An arginine on a helix of the target, an ASCH domain-containing protein from Bdellovibrionales, marks this site, offering a nanobody both a positive charge and a long side chain to lean against.

Target sequence: MKIGLYLDQVAMHILNRGIFVSCEPVDRIESAQPGLVDERLSEVGMVYLVCDTEKEIQGKAKLTDAFITTYGDPDPIMLEHMGFKDKPERFKTEYAGLFKHQFPEDPLMDETELFVCIYEPVKDS

Starting nanobody: QVQLQESGGGLVQAGGSLRLSCAASGNGISIDNIGWYRQAPGKEREFVAAIYDDGDIYYADSVKGRFTISRDNAKNTVYLQMNSLKPEDTAVYYCASLSLLYWGQGTQVTVSS

Predicted structure:
């Protein structure tokens, strides 16, 4: 079991509903922490200790899938879990707005790679 | 540029009501999966209510029976109707996209005794 899934209250709420999906540009992840994409890809099936932003332990989550998709042709499984089932244009519009807000100097292109991780809560019973 | 924009905050007496609005500003922003959160001074942001695209609705225990979340798809807006307000409801209220995990700008709600 690994420590290192730090979630704010929004992400925690989504995880506790049954699934949490992260979707971040590959280049931004690799600029911040080189090698993290490859590391996470190798960790599919691993369980993480989930901590909030105050570093209090909140539970456990399993990384059930990880993959790379593109902004221009987003993966249908990612879309479904994020609430955009059969709505790729809505995803692209919302993501473009978020991307422009977060990275105003960077272009968003159809070939821009997005790293997707899918987590499910783990309940000990 | 592209944002969720909250409005409807203000000063209200205890026992009163306010309706907050969360509108998508900009091109094509979806309100299919929206949550309301609040942050009182010196406290962390806490969950208030959420509405999902399948119609599921959730409330924090502290607001159940007093607050109602709803969506008007024609106006691309989510509302939070807040009744029976208490001084402890005083906070900045944020709406958030639960699909892409981003926040609006926030609107101040102040409930006086």
């Amino acid at each position: 079991m690994k420590i290192g899934l730090y979630l704010d209250q929004v992400a925690m709420h989504i995880l506790n509903r049954g699934i949490f999906v992260s979707c971040e540009p590959v280049d931004r992840i690799e600029s911040a922490q080189p090698g993290l994409v490859d590391e996470r890809l190798s960790e599919v099936g691993m369980v993480y200790l989930v901590c909030d932003t105050e570093k209090e332990i909140q539970g456990k989550a399993k990384l059930t899938d990880a993959f790379i998709t593109t902004y221009g042709d987003p993966d249908p499984i990612m879309l479904e879990h994020m609430g955009f089932k059969d709505k790729p244009e809505r995803f692209k519009t919302e993501y473009a707005g978020l991307f422009k807000h977060q990275f105003p100097e960077d272009p968003l292109m159809d070939e821009t790679e997005l790293f997707v991780c899918i987590y499910e809560p783990v309940k000990d019973s | 540029q592209v944002q969720l924009q909250e409005s409807g905050g203000g000063l209200v007496q205890a026992g009163g009501s306010l309706r907050l609005s969360c509108a998508a500003s900009g091109n094509g922003i979806s309100i299919d999966n929206i949550g309301w959160y609040r942050q009182a001074p010196g406290k962390e942001r806490e969950f208030v209510a959420a509405i999902y695209d399948d119609g599921d609705i959730y409330y924090a225990d502290s607001v159940k029976g007093r607050f109602t979340i709803s969506r008007d798809n024609a106006k691309n807006t989510v509302y939070l109707q807040m009744n029976s307000l208490k001084p402890e409801d005083t906070a900045v209220y944020y709406c958030a996209s639960l699909s892409l995990l981003y926040w609006g700008q926030g609107t101040q709600v102040t409930v006086s005794s």

Every structure and binding outcome here is computed, with nothing measured at the bench. Numbering runs sequentially along each chain, without an antibody scheme.

That arginine is target R17. In the starting design it pairs with D54 and D56 of the binder's CDR2 loop, while binder Y52 hydrogen-bonds to target H13. The binder's CDR3 leucines cover hydrophobic target residues, including I14, F20, F84 and F91. Each variant makes replacements in the incumbent, the best binder so far, and is judged against it.

## Variant 1: G28E

Problem: Binder G28, in CDR1, grazes target T93 and E94. Should G28E be considered a gain-of-binding variant?

Solution: No, it is predicted to lose binding. No reliable pose emerges, so its contacts are unknown. Glutamate adds charge and restricts the backbone, but the cause of the loss remains open.

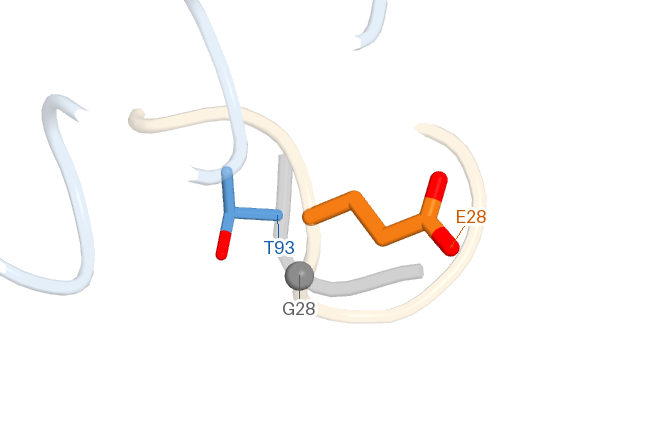
G28E near target T93, with the old side chain gray, the new one orange and target residues blue. Dashes in these pictures mark polar contacts in a single prediction; some don't hold up in repeat predictions, and the text doesn't count them.

## Variant 2: D53Y

Problem: Binder D53, in CDR2, makes only glancing contact with target G83. Is there any binding benefit from D53Y?

Solution: None. It is a large predicted liability, and the binder's placement becomes uncertain. Perhaps the ring is too bulky here, or the loop depends on aspartate for its shape.

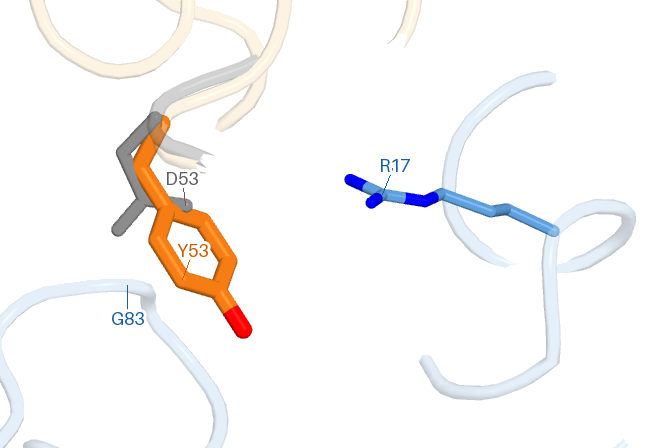
D53Y laid onto the earlier design's pose, with target R17 and G83.

## Variant 3: D56V

Problem: Binder D56, in CDR2, forms a salt bridge with target R17. True or false: D56V would outperform the incumbent in binding.

Solution: False, it is expected to underperform. There is no dependable structure to inspect, but valine cannot pair with arginine's charge, so the missing salt bridge is the likely cost.

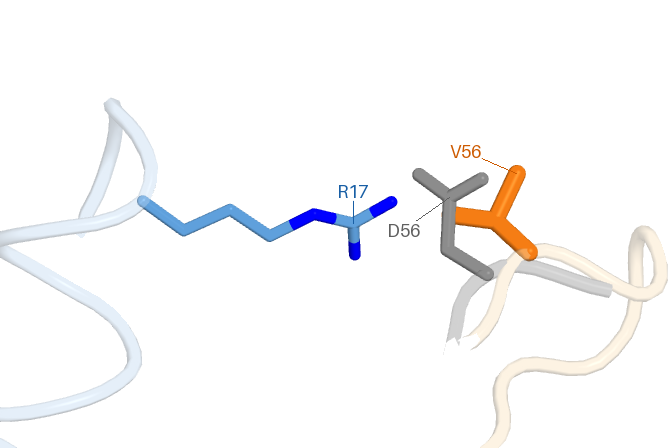
D56V beside target R17.

## Variant 4: Y102K

Problem: Binder Y102, in CDR3, rests against target L98. Should Y102K count as a gain-of-binding variant?

Solution: No, modelled binding falls, and the pose is unresolved. In this incumbent, a flexible lysine may find nothing to make up for the aromatic contact it gives away.

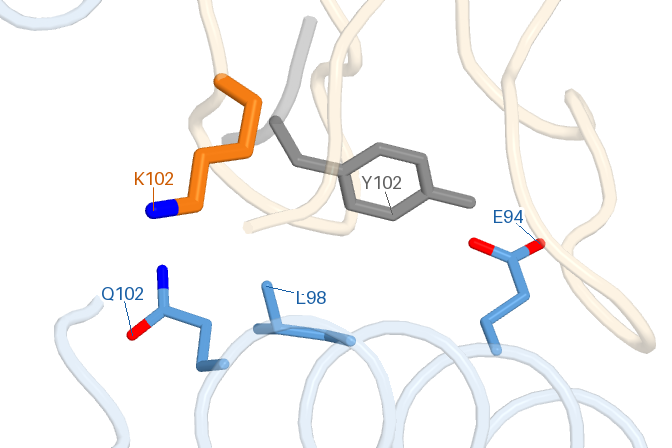
Y102K with target E94, L98 and Q102.

## Variant 5: G28E+S99I

Problem: Binder G28 skims target T93 and E94. In CDR3, binder S99 hydrogen-bonds to the backbone of target M82 and touches target F84. Any binding benefit from G28E+S99I?

Solution: None, the pair is a predicted liability, with no trustworthy pose. Isoleucine lacks serine's hydrogen-bonding hydroxyl, but G28E already loses on its own, so we cannot single out S99I.

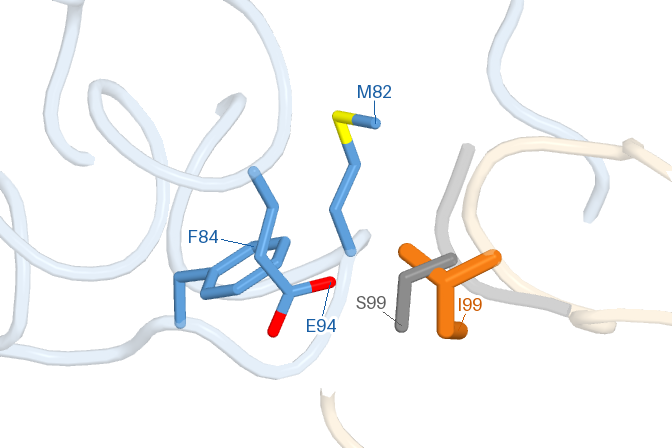
S99I with target M82, F84 and E94.

## Variant 6: D32E+Y102R

Problem: Binder D32, in CDR1, forms a salt bridge with target K87, and binder Y102 lies on target L98. True or false: D32E+Y102R would outbind the incumbent.

Solution: False, it is predicted to fall far short. One replacement lengthens an acid and the other trades a ring for a positive charge. Their effects cannot be separated, and the complex is too uncertain to interpret.

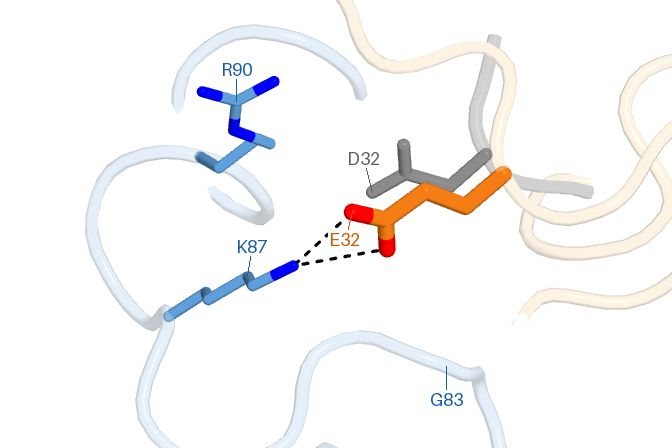
D32E with target G83, K87 and R90.

## Variant 7: S97D

Problem: Binder S97, in CDR3, lightly brushes target E94. Is S97D a gain-of-binding variant?

Solution: No, computed binding drops sharply, leaving no settled pose. Repulsion from target E94 is a plausible reason, as is poor tolerance for anything larger than serine.

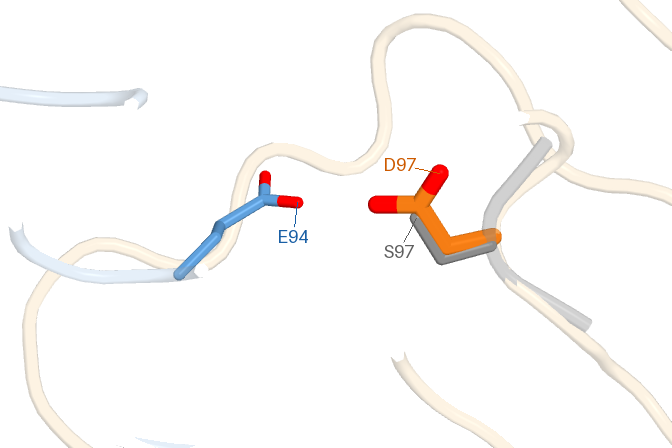
S97D laid onto the earlier design's pose, near target E94.

## Variant 8: G28I+Y58F

Problem: Binder G28 just reaches target T93 and E94, while binder Y58, in CDR2, leans on target H13. Does G28I+Y58F bring any binding benefit?

Solution: None, it is a modelled liability, and its contacts cannot be read reliably. The cost could come from putting a branched residue in place of glycine, from removing the tyrosine hydroxyl, or from both.

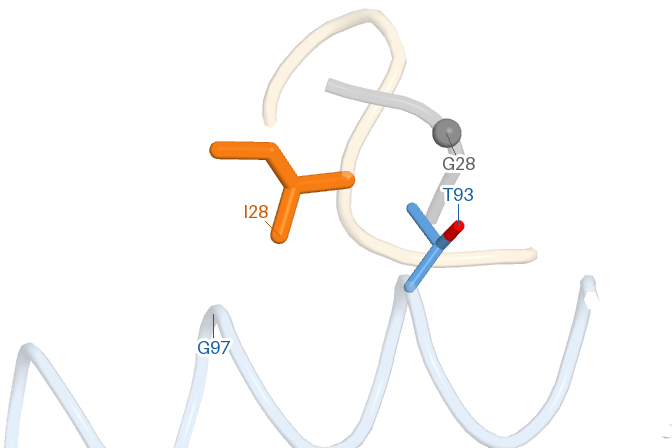
G28I with target T93 and G97.

## Variant 9: Y52F+Y102W

Problem: Binder Y52 hydrogen-bonds to target H13 and lies against target R17, while binder Y102 contacts target L98. True or false: Y52F+Y102W would bind better than the incumbent.

Solution: False, it is predicted to do far worse, with no convincing pose. Both positions stay aromatic, but phenylalanine cannot make the hydrogen bond and tryptophan needs more room. Either could matter.

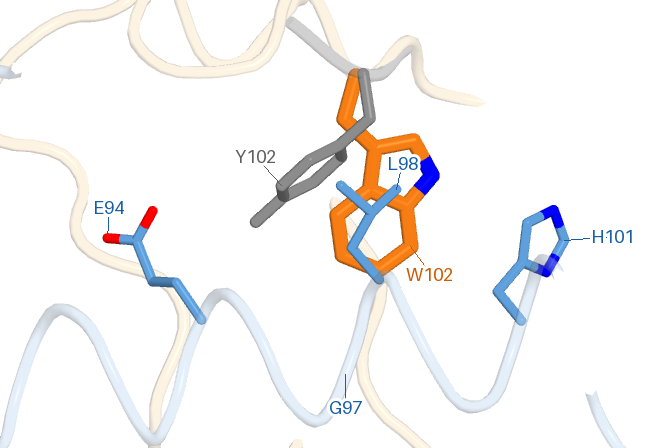
Y102W laid onto the earlier design's pose, with target E94, G97, L98 and H101.

## Variant 10: Y52F+S97R

Problem: Binder Y52 engages target H13 and R17, and binder S97 grazes target E94. Should Y52F+S97R be considered a gain-of-binding variant?

Solution: No, the predicted loss is large and the placement unreliable. Y52F now appears in two steep losses, which casts suspicion on the missing hydroxyl, although a bulky arginine may do its own damage.

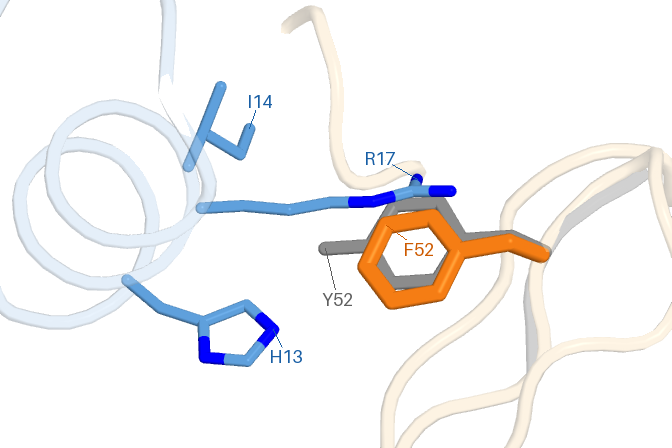
Y52F laid onto the earlier design's pose, with target H13, I14 and R17.

## Variant 11: Y52W

Problem: Binder Y52 offers a hydrogen bond to target H13 and its ring to target R17. Any binding benefit from Y52W?

Solution: No predicted benefit and no harm, so the starting design stays. Tryptophan also hydrogen-bonds to target H13 and sits against target H13, I14 and R17, while binder A50 gains contact with that histidine. The indole NH probably stands in for the hydroxyl.

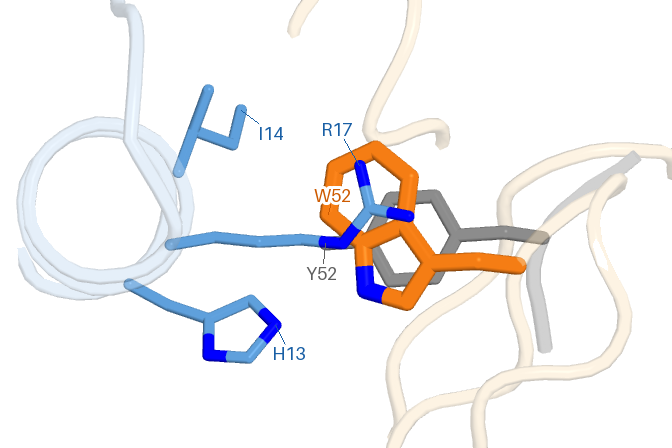
Y52W with target H13, I14 and R17.

## Variant 12: D32T

Problem: Binder D32 pairs its charge with target K87. True or false: D32T would outperform the incumbent in binding.

Solution: True, it is predicted to bind better and becomes the incumbent. Threonine gives up the salt bridge and only brushes target G83. Binder V2 gains contact with target E94 and binder I29 with target T93, while binder S30 loses its backbone hydrogen bond to target E94. The loop may settle more favorably against this helix, outweighing the lost bonds.

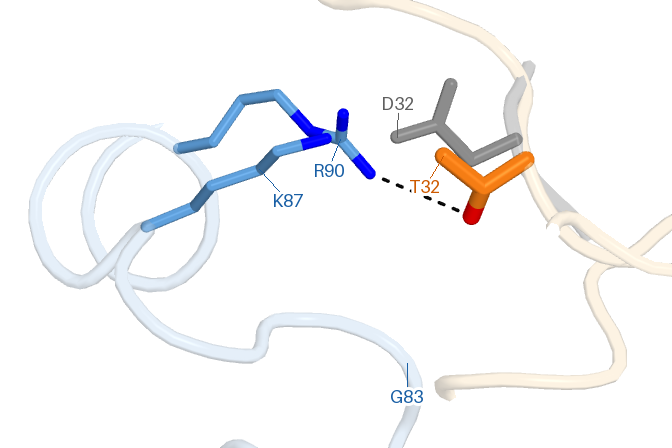
D32T with target G83, K87 and R90.

## Variant 13: Y52L

Problem: With D32T in place, binder Y52 hydrogen-bonds to target H13 and presses on both it and target R17. Is Y52L a gain-of-binding variant?

Solution: No, expected binding falls steeply, and no clear pose remains. Leucine has neither the flat ring nor the hydrogen-bond donor that tyrosine and tryptophan share, which probably explains the loss.

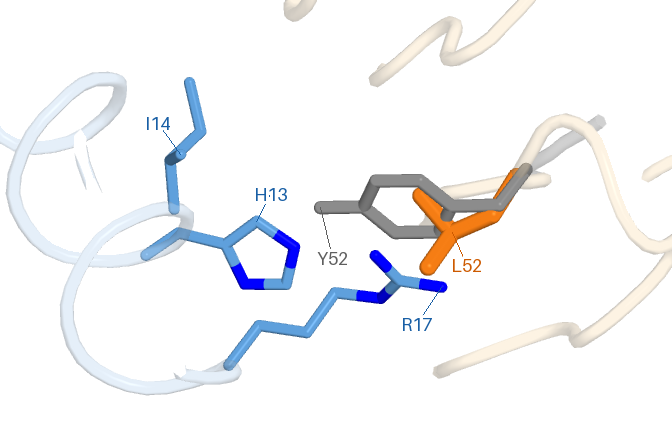
Y52L laid onto the earlier design's pose, with target H13, I14 and R17.

## Variant 14: S97M

Problem: Binder S97 now makes faint contact with target V10 and E94. Any binding benefit from S97M?

Solution: None, it is a predicted liability with uncertain geometry. Acidic, basic and hydrophobic replacements here have all lost, though arginine was not tried alone. Limited room is a reasonable common explanation.

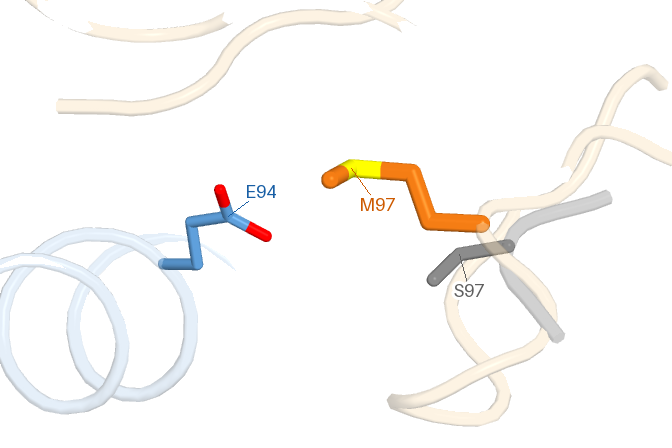
S97M near target E94.

## Variant 15: A96G

Problem: Binder A96, at the base of CDR3, scarcely reaches target V10. True or false: A96G would outbind the incumbent.

Solution: True, predicted binding improves, and A96G joins D32T in the incumbent. Glycine holds no consistent target contact, but the framework's contacts change. Binder R45 gains a salt bridge with target D8, and binder E46 and F47 meet target Q9 as binder Y37 leaves it. Removing the methyl group may let the framework seat itself differently.

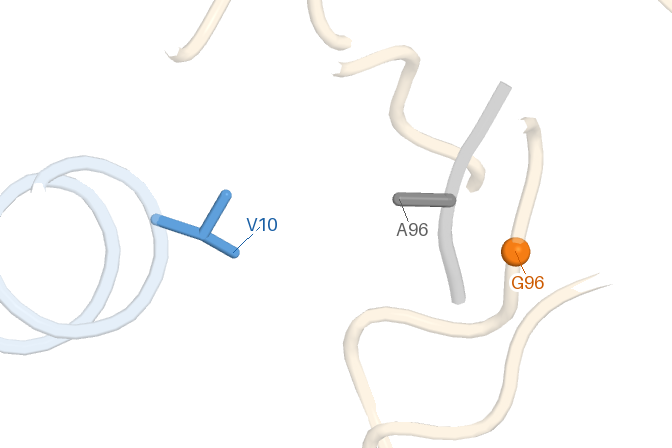
A96G near target V10.

## Variant 16: D54E

Problem: Binder D54, in CDR2, forms a salt bridge with target R17. Should D54E count as a gain-of-binding variant?

Solution: No, the computed effect is neutral, and the incumbent keeps D54. Glutamate preserves the bridge. Target E94 gains a contact from binder I31 and a backbone hydrogen bond from binder T32, while binder Y58 loses a hydrogen bond to target R17. These shifts may simply cancel.

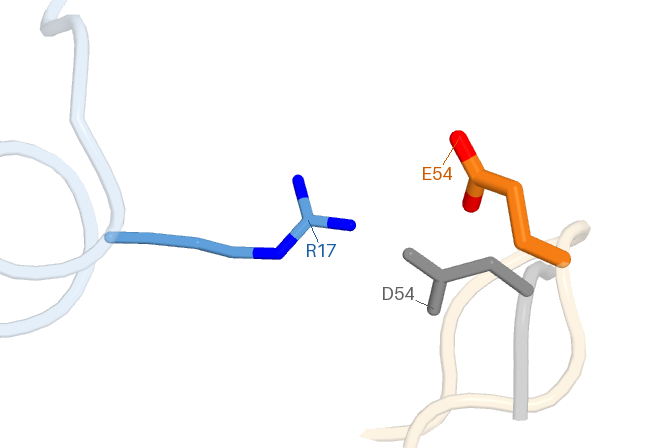
D54E beside target R17.

## Variant 17: Y52F

Problem: Binder Y52 still hydrogen-bonds to target H13 and rests on target R17. Any binding benefit from Y52F alone?

Solution: None, it is a severe predicted liability. The pose is uncertain, but only the hydroxyl has been removed. Since tryptophan is tolerated and leucine is not, the hydrogen bond to target H13 looks like the requirement.

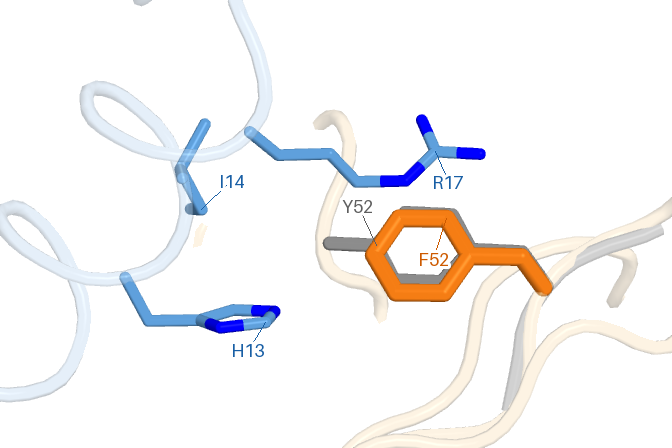
Y52F overlaid on the earlier design's pose, with target H13, I14 and R17.

## Variant 18: G28E+Y102K

Problem: Binder G28 now has no persistent target contact, and binder Y102 lies against target L98. True or false: G28E+Y102K would outperform the incumbent in binding.

Solution: True, it is predicted to bind better, and both replacements are kept. Binder K102 forms a salt bridge with target E24 and runs along target Y95, L98 and F99, while binder E28 finds no stable partner. Binder V2 and L4 gain contacts with target T93 and L98 respectively, and binder W103 makes a backbone hydrogen bond to target Q102. Binder S99 lets go of target M82 and F84.

The contacts point toward lysine, but no variant isolates it in this background. Each replacement loses alone in the starting design, so the gain may depend on their pairing or on a fit altered by D32T and A96G.

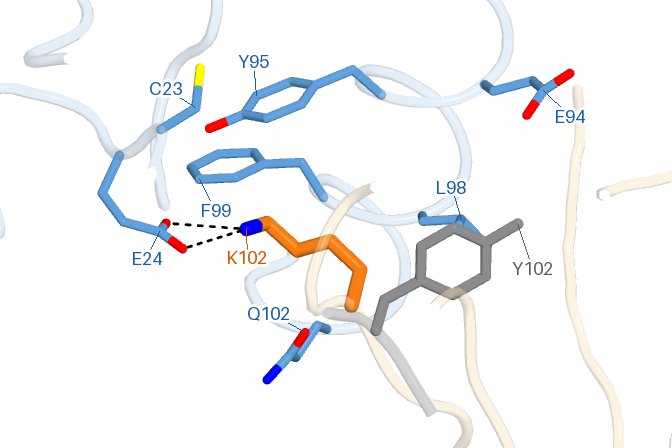
Y102K with surrounding target residues, including E24, Y95, L98 and F99.

## What the target wants

The best design carries G28E+D32T+A96G+Y102K. It is predicted to bind far better than the start, with a confidently modelled interface.

Final nanobody: QVQLQESGGGLVQAGGSLRLSCAASGNEISITNIGWYRQAPGKEREFVAAIYDDGDIYYADSVKGRFTISRDNAKNTVYLQMNSLKPEDTAVYYCGSLSLLKWGQGTQVTVSS

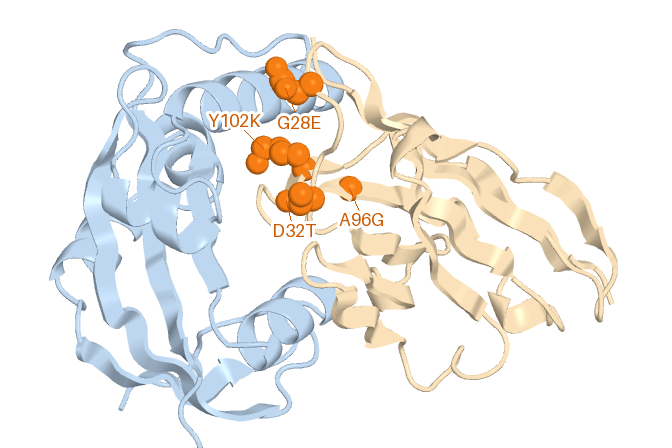
The whole final complex, with the target pale blue, the binder pale orange and side chains that differ from the start as orange spheres.

Around target H13 and R17, the predictions favor an aromatic hydrogen-bond donor at binder position 52, either tyrosine or tryptophan, supported by either acid at 54 and aspartate at 56. Binder Y58 also contacts both target residues. At binder position 102 they favor lysine in the company of the other retained replacements, its hydrocarbon stretch on hydrophobic residues and its charge at target E24.

Binder L98, L100 and L101 cover the target's hydrophobic surface, and binder Y37, R45, F47 and W103 meet the target stretch from D8 to H13. These carry much of the modelled interface, though no variant tests them.

At the binder's lightly touching positions, the predictions favor threonine at 32, glycine at 96 and serine at 97. They disfavor phenylalanine or leucine at 52, tyrosine at 53, valine at 56 and larger side chains at 97. Glutamate at 28 and lysine at 102 show that a predicted loss in one background can be worth revisiting in another.